Q: The target is Protein C2-DOMAIN ABA-RELATED 3 from Arabidopsis thaliana: MSLMDNLLGILRVRVQRGVNLAVRDVSSSDPYVVLKLGRQKLKTKVVKQNVNPQWQEDLSFTVTDPNLPLTLIVYDHDFFSKDDKMGDAEIDLKPYIEALRMELSGLPDGTIISTIGPSRGNCLAEESYIRWINDRIVQHICLRLRNVERGEVEIELQWIDLPGSKGL

The starting nanobody, numbered sequentially along its chain, is: EVKLVESGGGLVQPGGSLRLSCAASGFTVSSYQMGWYRQTPGKQRDLVADIYTTGATEYGDSVKGRFTISRDNTKNTVYLQMNSLKPEDTAVYYCARLDIGPDDEPEYWGQGTQVTVSS

The two are predicted to dock like this:
């Protein structure tokens, strides 16, 4: 069975920025983000000496199972030693995938399709909206990092359909 | 005090079945990615199966369709159902917990249970 037979589509994750990230060097940090979807692993470039980095970088994943978790880890790059963790978060993709499966069309730009609030069971720093923007379903997410004294990361989800795949 | 204890290994004929169990203590299995790995002498531990916090699963290519990973959250236990066993499945099988990190290397391991497939 080929990968295309089980492929739902491509999840594009825009890693936008970090906010008030932890300090791991003497006076600052050199942060980068690792994203994992199941066994797929991608990372951003390092932003040197900045605890409010503007990565603005797209990382794309193949999606075969909407129940696989998306995990985000922030690291401080250190040339001479192991990179230090600067916190982590988990994103539940199911609400976004459910919105995609609604097969919506013709909505006004900016229409809110769904809202997910912060809870003990998720890593949201604030309410997350799934919106109709430019004929696409987009989710904006602000994550409060776990296992660290401070820091937030903002990301955006988009979806890319692939011809010849199973589809949603 | 994370602790993982495997059981259920043994000697089985080709084509047979075994069910491995991994009893966990010190944490809740549904809160972590859990996996089964196996090792033959002189080789690295190979991924057999993973179960994620969401219940999603992934399998190594050589076992896909024959093995099933599952969990019972009320017993805090992870299982590996192994069907249609082959001699090449002979190995020590390890239960593992993966902590969050950039590498796919488990941080905690059980002691392992031997599975031998021989006529």
């Amino acid at each position: 069975m080929s990968l295309m037979d089980n492929l739902l589509g491509i999840l594009r994750v825009r890693v936008q920025r970090g906010v008030n990230l932890a300090v791991r060097d003497v006076s600052s940090s050199d942060p980068y983000v690792v994203l994992k979807l199941g066994r797929q692993k991608l990372k951003t470039k390092v932003v040197k000496q900045n605890v409010n980095p503007q990565w603005q970088e797209d990382l794309s994943f193949t999606v075969t199972d909407p129940n696989l978790p998306l995990t985000l880890i922030v690291y401080d790059h250190d040339f001479f030693s192991k990179d230090d963790k600067m916190g982590d978060a988990e994103i539940d993709l199911k609400p976004y995938i459910e919105a995609l499966r609604m097969e919506l069309s013709g909505l006004p730009d900016g229409t809110i399709i769904s809202t997910i609030g912060p809870s003990r069971g998720n890593c949201l720093a604030e309410e997350s909206y799934i919106r109709w923007i430019n004929d696409r379903i987009v989710q904006h997410i602000c994550l409060r990092l776990r296992n660290v004294e401070r820091g937030e990361v903002e990301i955006e989800l988009q979806w890319i359909d692939l011809p010849g795949s199973k589809g949603l | 005090e994370v602790k993982l204890v495997e059981s259920g290994g043994g000697l089985v004929q080709p084509g047979g079945s075994l069910r491995l169990s991994c009893a966990a203590s010190g944490f809740t299995v549904s809160s972590y990615q859990m996996g089964w790995y196996r090792q033959t002498p002189g080789k690295q531990r190979d991924l057999v199966a993973d179960i994620y916090t969401t219940g999603a699963t992934e399998y190594g290519d050589s076992v896909k369709g024959r093995f099933t990973i599952s969990r019972d959250n009320t017993k805090n236990t992870v299982y590996l159902q192994m069907n249609s066993l082959k001699p090449e499945d002979t190995a020590v099988y390890y239960c593992a917990r993966l902590d969050i990190g950039p590498d796919d290397e488990p941080e905690y391991w059980g002691q392992g249970t031997q599975v031998t497939v021989s006529s």

A: All structures and binding outcomes here are computed predictions, not assay results.

Q: Binder Ala56 in CDR2 rests against target Asn67 and Leu68. Does the Ala56→Leu design bind less or more avidly than the starting one?

A: Far less avidly, by prediction. No reliable pose emerges, perhaps because leucine is too bulky to fit against this target loop.

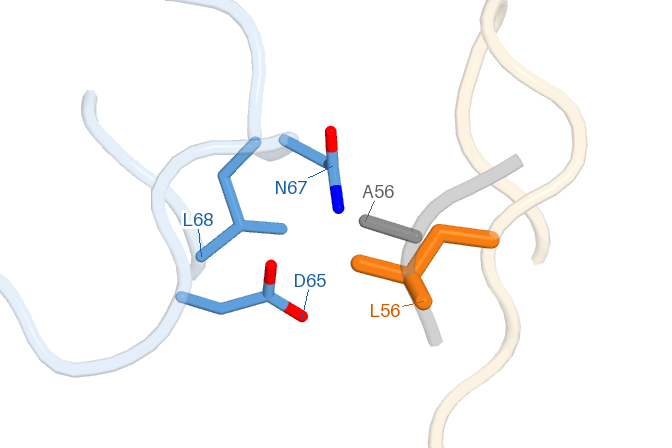
Ala56→Leu beside target Asn67 and Leu68, with the old side chain gray, the new one orange and target residues blue. Here and below, any dashes link polar atoms that lie close in one sampled model; the text goes by what most predictions agree on, which may be fewer bonds.

Q: Binder Asp50 forms a salt bridge with target Arg39, and binder Asp104 with target Lys36 and Arg39. Evaluate Asp50→Gln plus Asp104→Trp.

A: The design is predicted to underperform the running best badly, with no dependable pose. Losing acids beside a basic patch may be responsible, as may tryptophan's bulk.

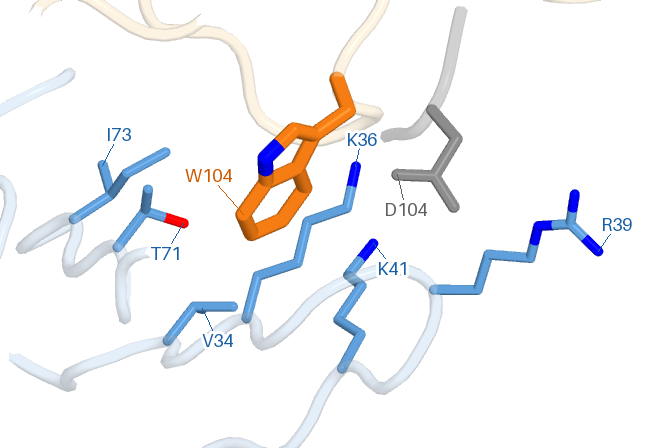
Asp104→Trp near target Lys36, Arg39 and Lys41.

Q: How does Asp104→Ser alone, replacing that partner of target Lys36 and Arg39, affect binding strength?

A: Predicted strength decreases sharply, and the pose is again uncertain. Serine is small, so the missing charge is a likelier cause than crowding.

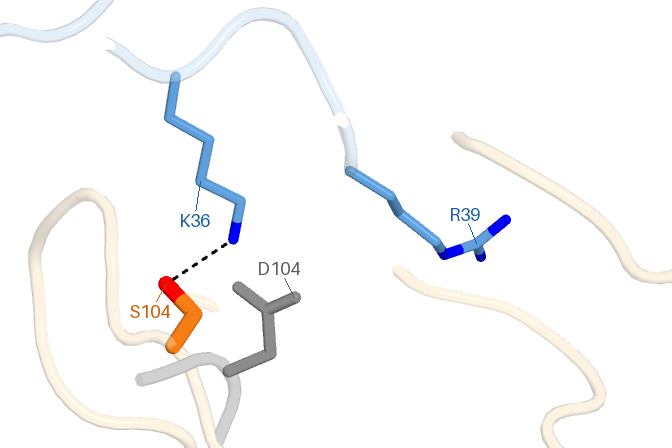
Asp104→Ser with target Lys36 and Arg39.

Q: Binder Val29 in CDR1 has no stable target contact. Say we introduce Val29→Phe: gain, loss or no real change?

A: No real change is predicted, so valine stays. The pose shifts and contacts are exchanged elsewhere, but phenylalanine also finds no lasting partner.

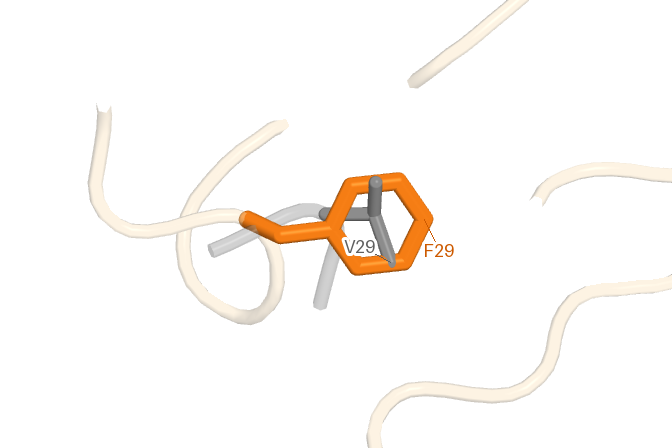
Val29→Phe, with the old binder overlaid on the new pose and no target residue nearby.

Q: Binder Ile100 in CDR3 touches target Ile73 and Asp88, and its backbone hydrogen-bonds to Lys85. What does Ile100→Tyr do to affinity?

A: It leaves predicted affinity about unchanged and is not kept. In a shifted pose, tyrosine meets target Lys36 and Ile73 and makes a backbone bond to Tyr75, while binder Thr54 loses its bond to target Asn67. The changes may cancel.

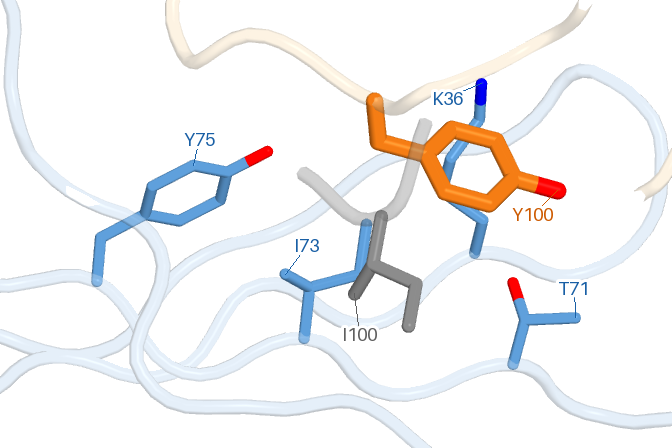
Ile100→Tyr near target Lys36, Ile73 and Tyr75, with the old binder overlaid on the new pose.

Q: Binder Leu98 grazes target Arg39. What would you anticipate from Leu98→Gln?

A: Essentially no change in modelled binding, so leucine stays. Glutamine only brushes target Lys36, suggesting a peripheral position.

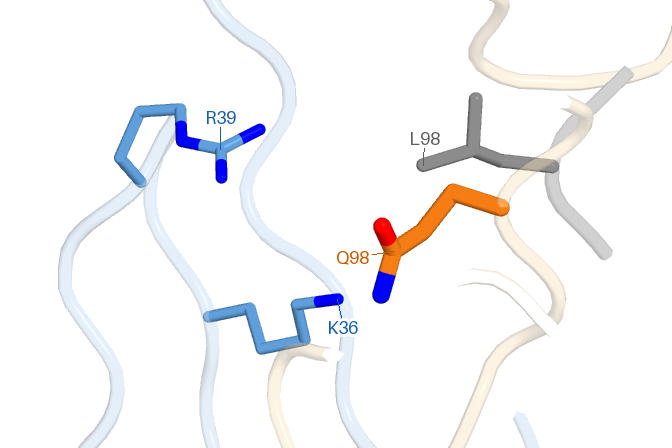
Leu98→Gln with target Lys36 and Arg39.

Q: Binder Gln33, like Leu98, just reaches target Arg39. Does Gln33→Arg with Leu98→Glu bind less or more avidly than the running best?

A: About equally avidly in the prediction, and neither is kept. Arginine hydrogen-bonds to the backbone of target Gly38, but repulsion from Arg39 may offset that. The glutamate finds no regular partner.

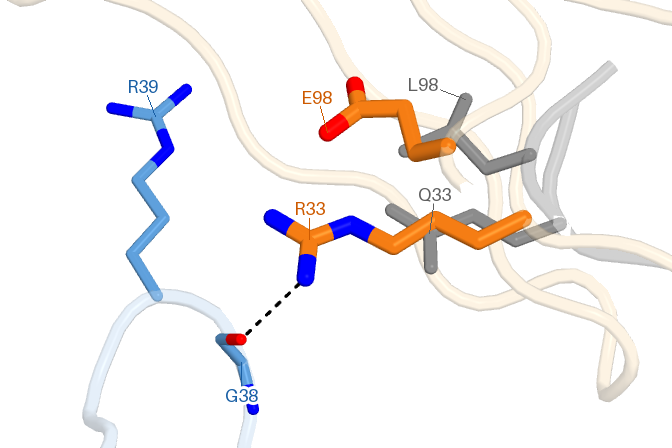
Gln33→Arg and Leu98→Glu with target Gly38 and Arg39.

Q: Evaluate Gln33→Val, at that same glancing contact with target Arg39.

A: It is expected to match the running best, so glutamine stays. Valine makes no persistent contact, which suggests the original one contributes little.

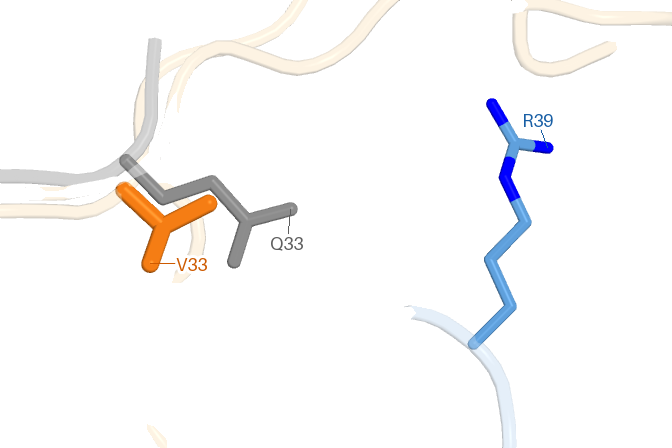
Gln33→Val with target Arg39.

Q: Binder Pro102 in CDR3 lies against target Tyr75, with a backbone hydrogen bond to Lys41. How does Pro102→Ile affect binding strength?

A: Predicted strength increases, and this becomes the running best. Isoleucine only skims target Lys36, Ile73 and Lys85, so the contacts do not explain the gain. Removing proline's ring may let the loop settle differently.

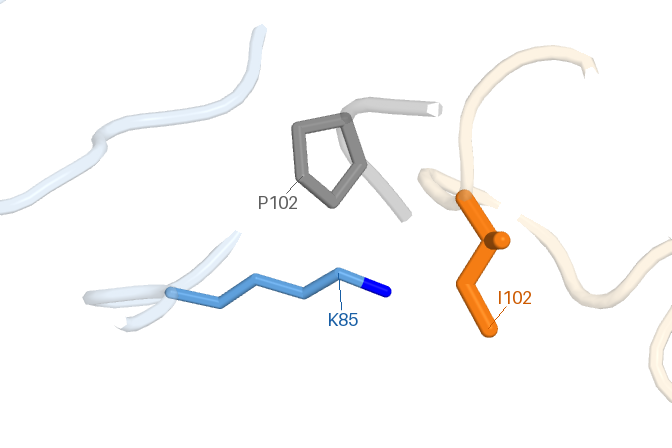
Pro102→Ile near target Lys85, with the old binder overlaid on the new pose.

Q: Binder Ser31 in CDR1 has no lasting target contact. With Ser31→Asn, is there a gain, a loss or no real change?

A: Probably a loss in computed binding, so serine stays. Asparagine does not engage the target either. Target Arg39 trades its salt bridges with binder Asp50 and Asp104 for contacts with binder Glu58 and Tyr59, so any cost seems indirect.

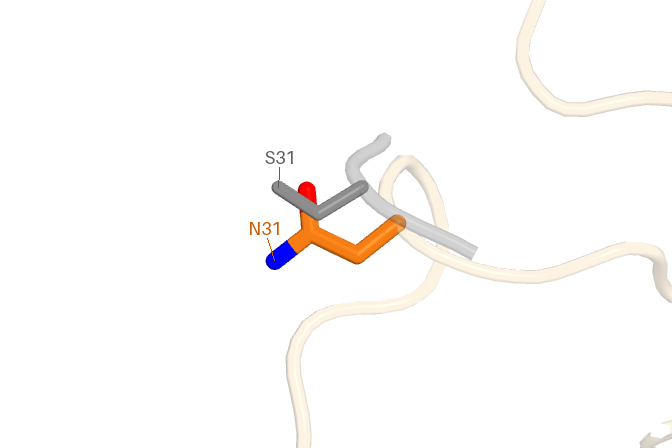
Ser31→Asn, with no target residue close enough to draw.

Q: Binder Thr54 in CDR2 hydrogen-bonds to the backbone of target Asn67, and binder Ile100 now only grazes target Asp88 and Arg146. What do Thr54→Leu and Ile100→Val together do to affinity?

A: They raise predicted affinity, and both join Ile102 in the running best. The pose shifts: leucine nestles against target Glu90, Gly121 and Asn122, with a backbone bond to Glu90. Valine touches target Asp88, with a backbone bond to Lys85. Binder Thr53 gains a hydrogen bond to target Arg146, while binder Asp50 loses its bridge to target Arg39. The new packing plausibly outweighs that loss, though this design cannot separate the mutations.

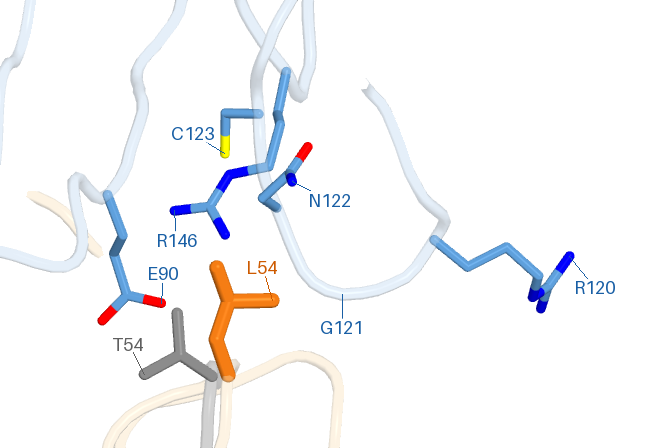
Thr54→Leu near target Glu90, Gly121 and Asn122, with the old binder overlaid on the new pose.

Q: Binder Ser31 still lacks a stable contact. What would you anticipate from Ser31→Asn in this background?

A: Essentially no predicted change, and it is not kept. Asparagine remains unengaged, so its earlier probable cost may depend on the pose.

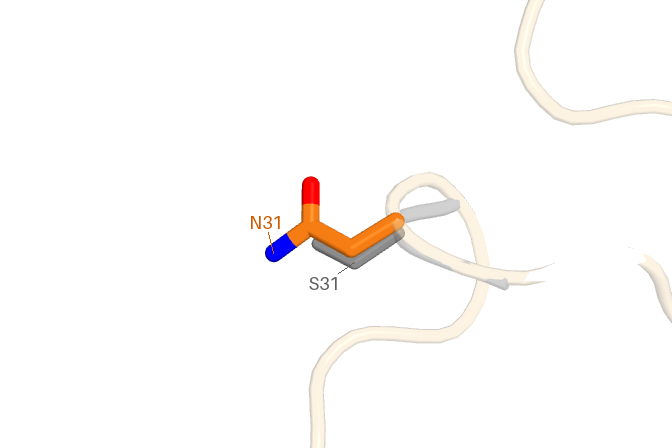
Ser31→Asn, with no target residue in drawing range.

Q: Binder Thr53 hydrogen-bonds to target Glu90 and Arg146. Does the Thr53→Ser design bind less or more avidly?

A: About equally avidly, as modelled, so threonine stays. Serine holds target Glu90 only through a backbone bond, suggesting that threonine's side-chain bonds are dispensable.

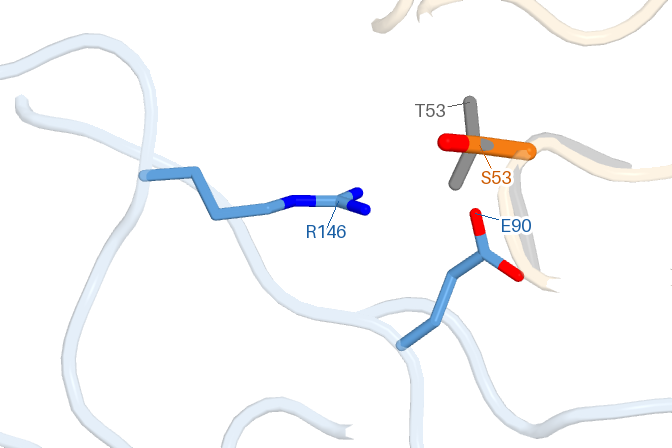
Thr53→Ser with target Glu90 and Arg146.

Q: Binder Leu54 sits against target Glu90, Gly121 and Asn122. Evaluate Leu54→Ala.

A: It is predicted to fall far below the running best. Alanine keeps the backbone bond to target Glu90 but loses the packing, and binder Ala56, Gly101 and Ile102 lose contacts too. Leucine's larger side chain seems to anchor the wider interface.

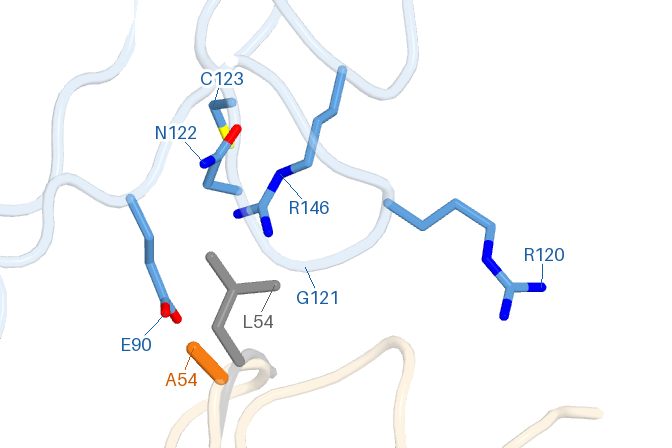
Leu54→Ala with target Glu90, Gly121 and Asn122.

Q: Binder Val100 touches target Asp88, with a backbone bond to Lys85. How does the reversion Val100→Ile affect binding strength?

A: Computed strength is essentially unaffected, so valine stays. Isoleucine makes the same contacts, which points to Leu54 as the source of the earlier joint gain.

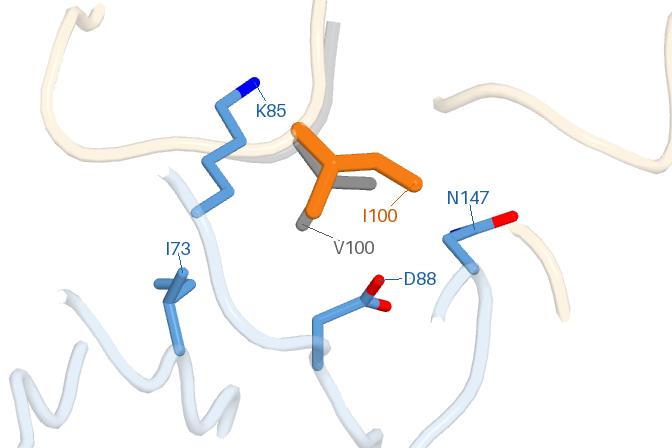
Val100→Ile with target Ile73, Lys85 and Asp88.

Q: Binder Tyr52 leans on target Pro69 and Glu90, and binder Val100 on target Asp88. Say we combine Tyr52→Val and Val100→Asp: gain, loss or no real change?

A: A large predicted loss, with no convincing pose. Removing the aromatic ring may cost packing, and the new aspartate may repel target Asp88, but neither can be blamed alone.

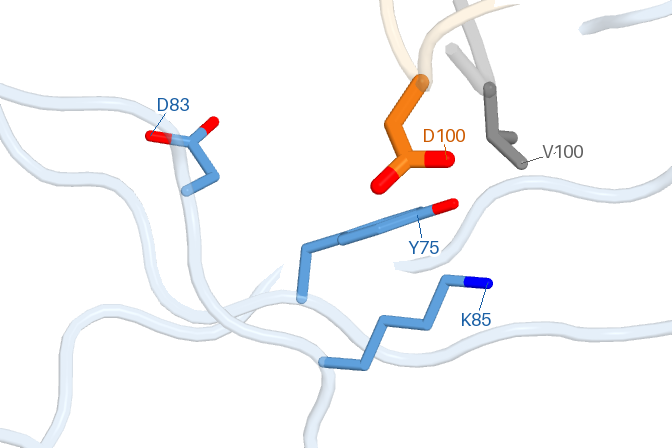
Val100→Asp near target Tyr75, Asp83 and Lys85, with the old binder overlaid on the new pose.

Q: Binder Val100 adjoins target Asp88, while binder Ile102 now rests on target Val34 and Tyr75, with backbone bonds to Lys41 and Tyr75. What do Val100→Arg and Ile102→Trp do to affinity?

A: They lower predicted affinity greatly. Arginine forms salt bridges with target Asp88 and Glu90 but approaches the positive Arg146. Tryptophan meets target Val34 and Lys41 but loses Tyr75, and binder Gly101 loses its bond to target Lys36. Repulsion, bulk or both may outweigh the new bridges.

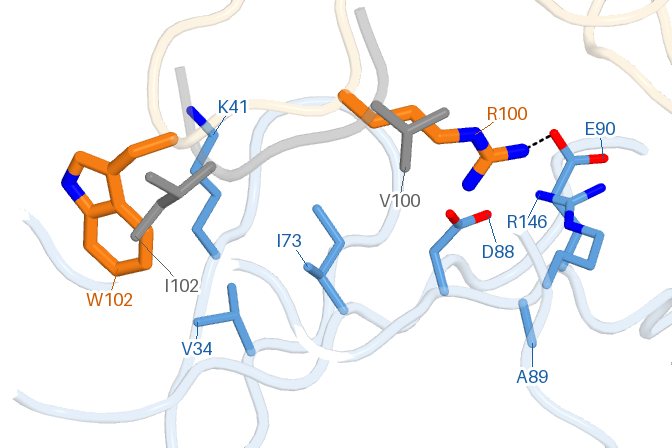
Val100→Arg and Ile102→Trp with target Val34, Lys41, Asp88, Glu90 and Arg146.

Q: Binder Gly101 makes a backbone hydrogen bond to target Lys36. What would you anticipate from Gly101→Glu?

A: A slight predicted improvement, which is carried forward. Glutamate keeps that bond, hydrogen-bonds to target Tyr75 and lies along Lys85 in a salt bridge. An acid likely suits this lysine-rich surface.

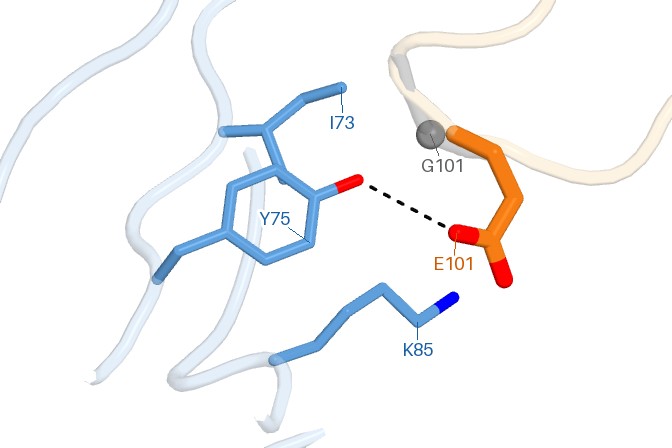
Gly101→Glu with target Ile73, Tyr75 and Lys85.

Q: Which design is best overall?

A: The one carrying Thr54→Leu, Ile100→Val, Gly101→Glu and Pro102→Ile: EVKLVESGGGLVQPGGSLRLSCAASGFTVSSYQMGWYRQTPGKQRDLVADIYTLGATEYGDSVKGRFTISRDNTKNTVYLQMNSLKPEDTAVYYCARLDVEIDDEPEYWGQGTQVTVSS

It is predicted to bind far better than the start, with moderate confidence in the modelled interface.

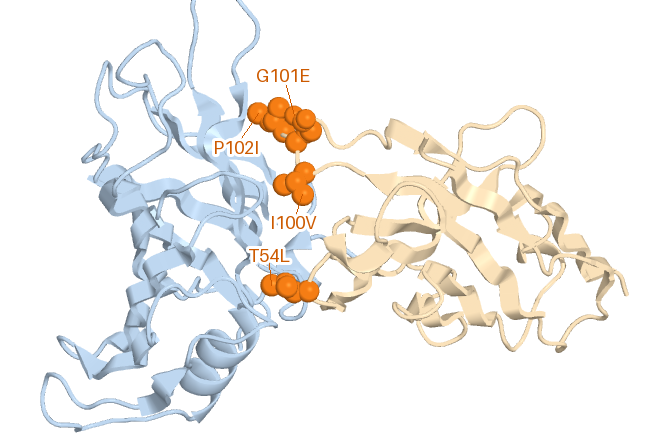
The final complex, with the target pale blue, the binder pale orange and the mutated side chains as orange spheres.

Q: What does this target want from a binder?

A: The predictions favor an interface carried by CDR2 and CDR3. In CDR2, they favor a sizeable hydrophobic side chain at binder position 54, against target Glu90, Gly121 and Asn122, and a small one at 56. Binder Tyr52 is worth keeping against target Pro69, though its role is not isolated, and position 53 accepts threonine or serine.

In CDR3, they favor valine or isoleucine at 100, isoleucine at 102 against target Val34 and Tyr75, and acids facing the lysines. Binder Glu101 pairs with target Lys85 for a slight benefit, and binder Asp104 ends up paired with target Lys36 and Lys41.

They disfavor enlarging binder Ala56, shrinking Leu54 or removing the charge of Asp104. Charge at position 100 also looks risky, although that evidence comes only from paired mutations.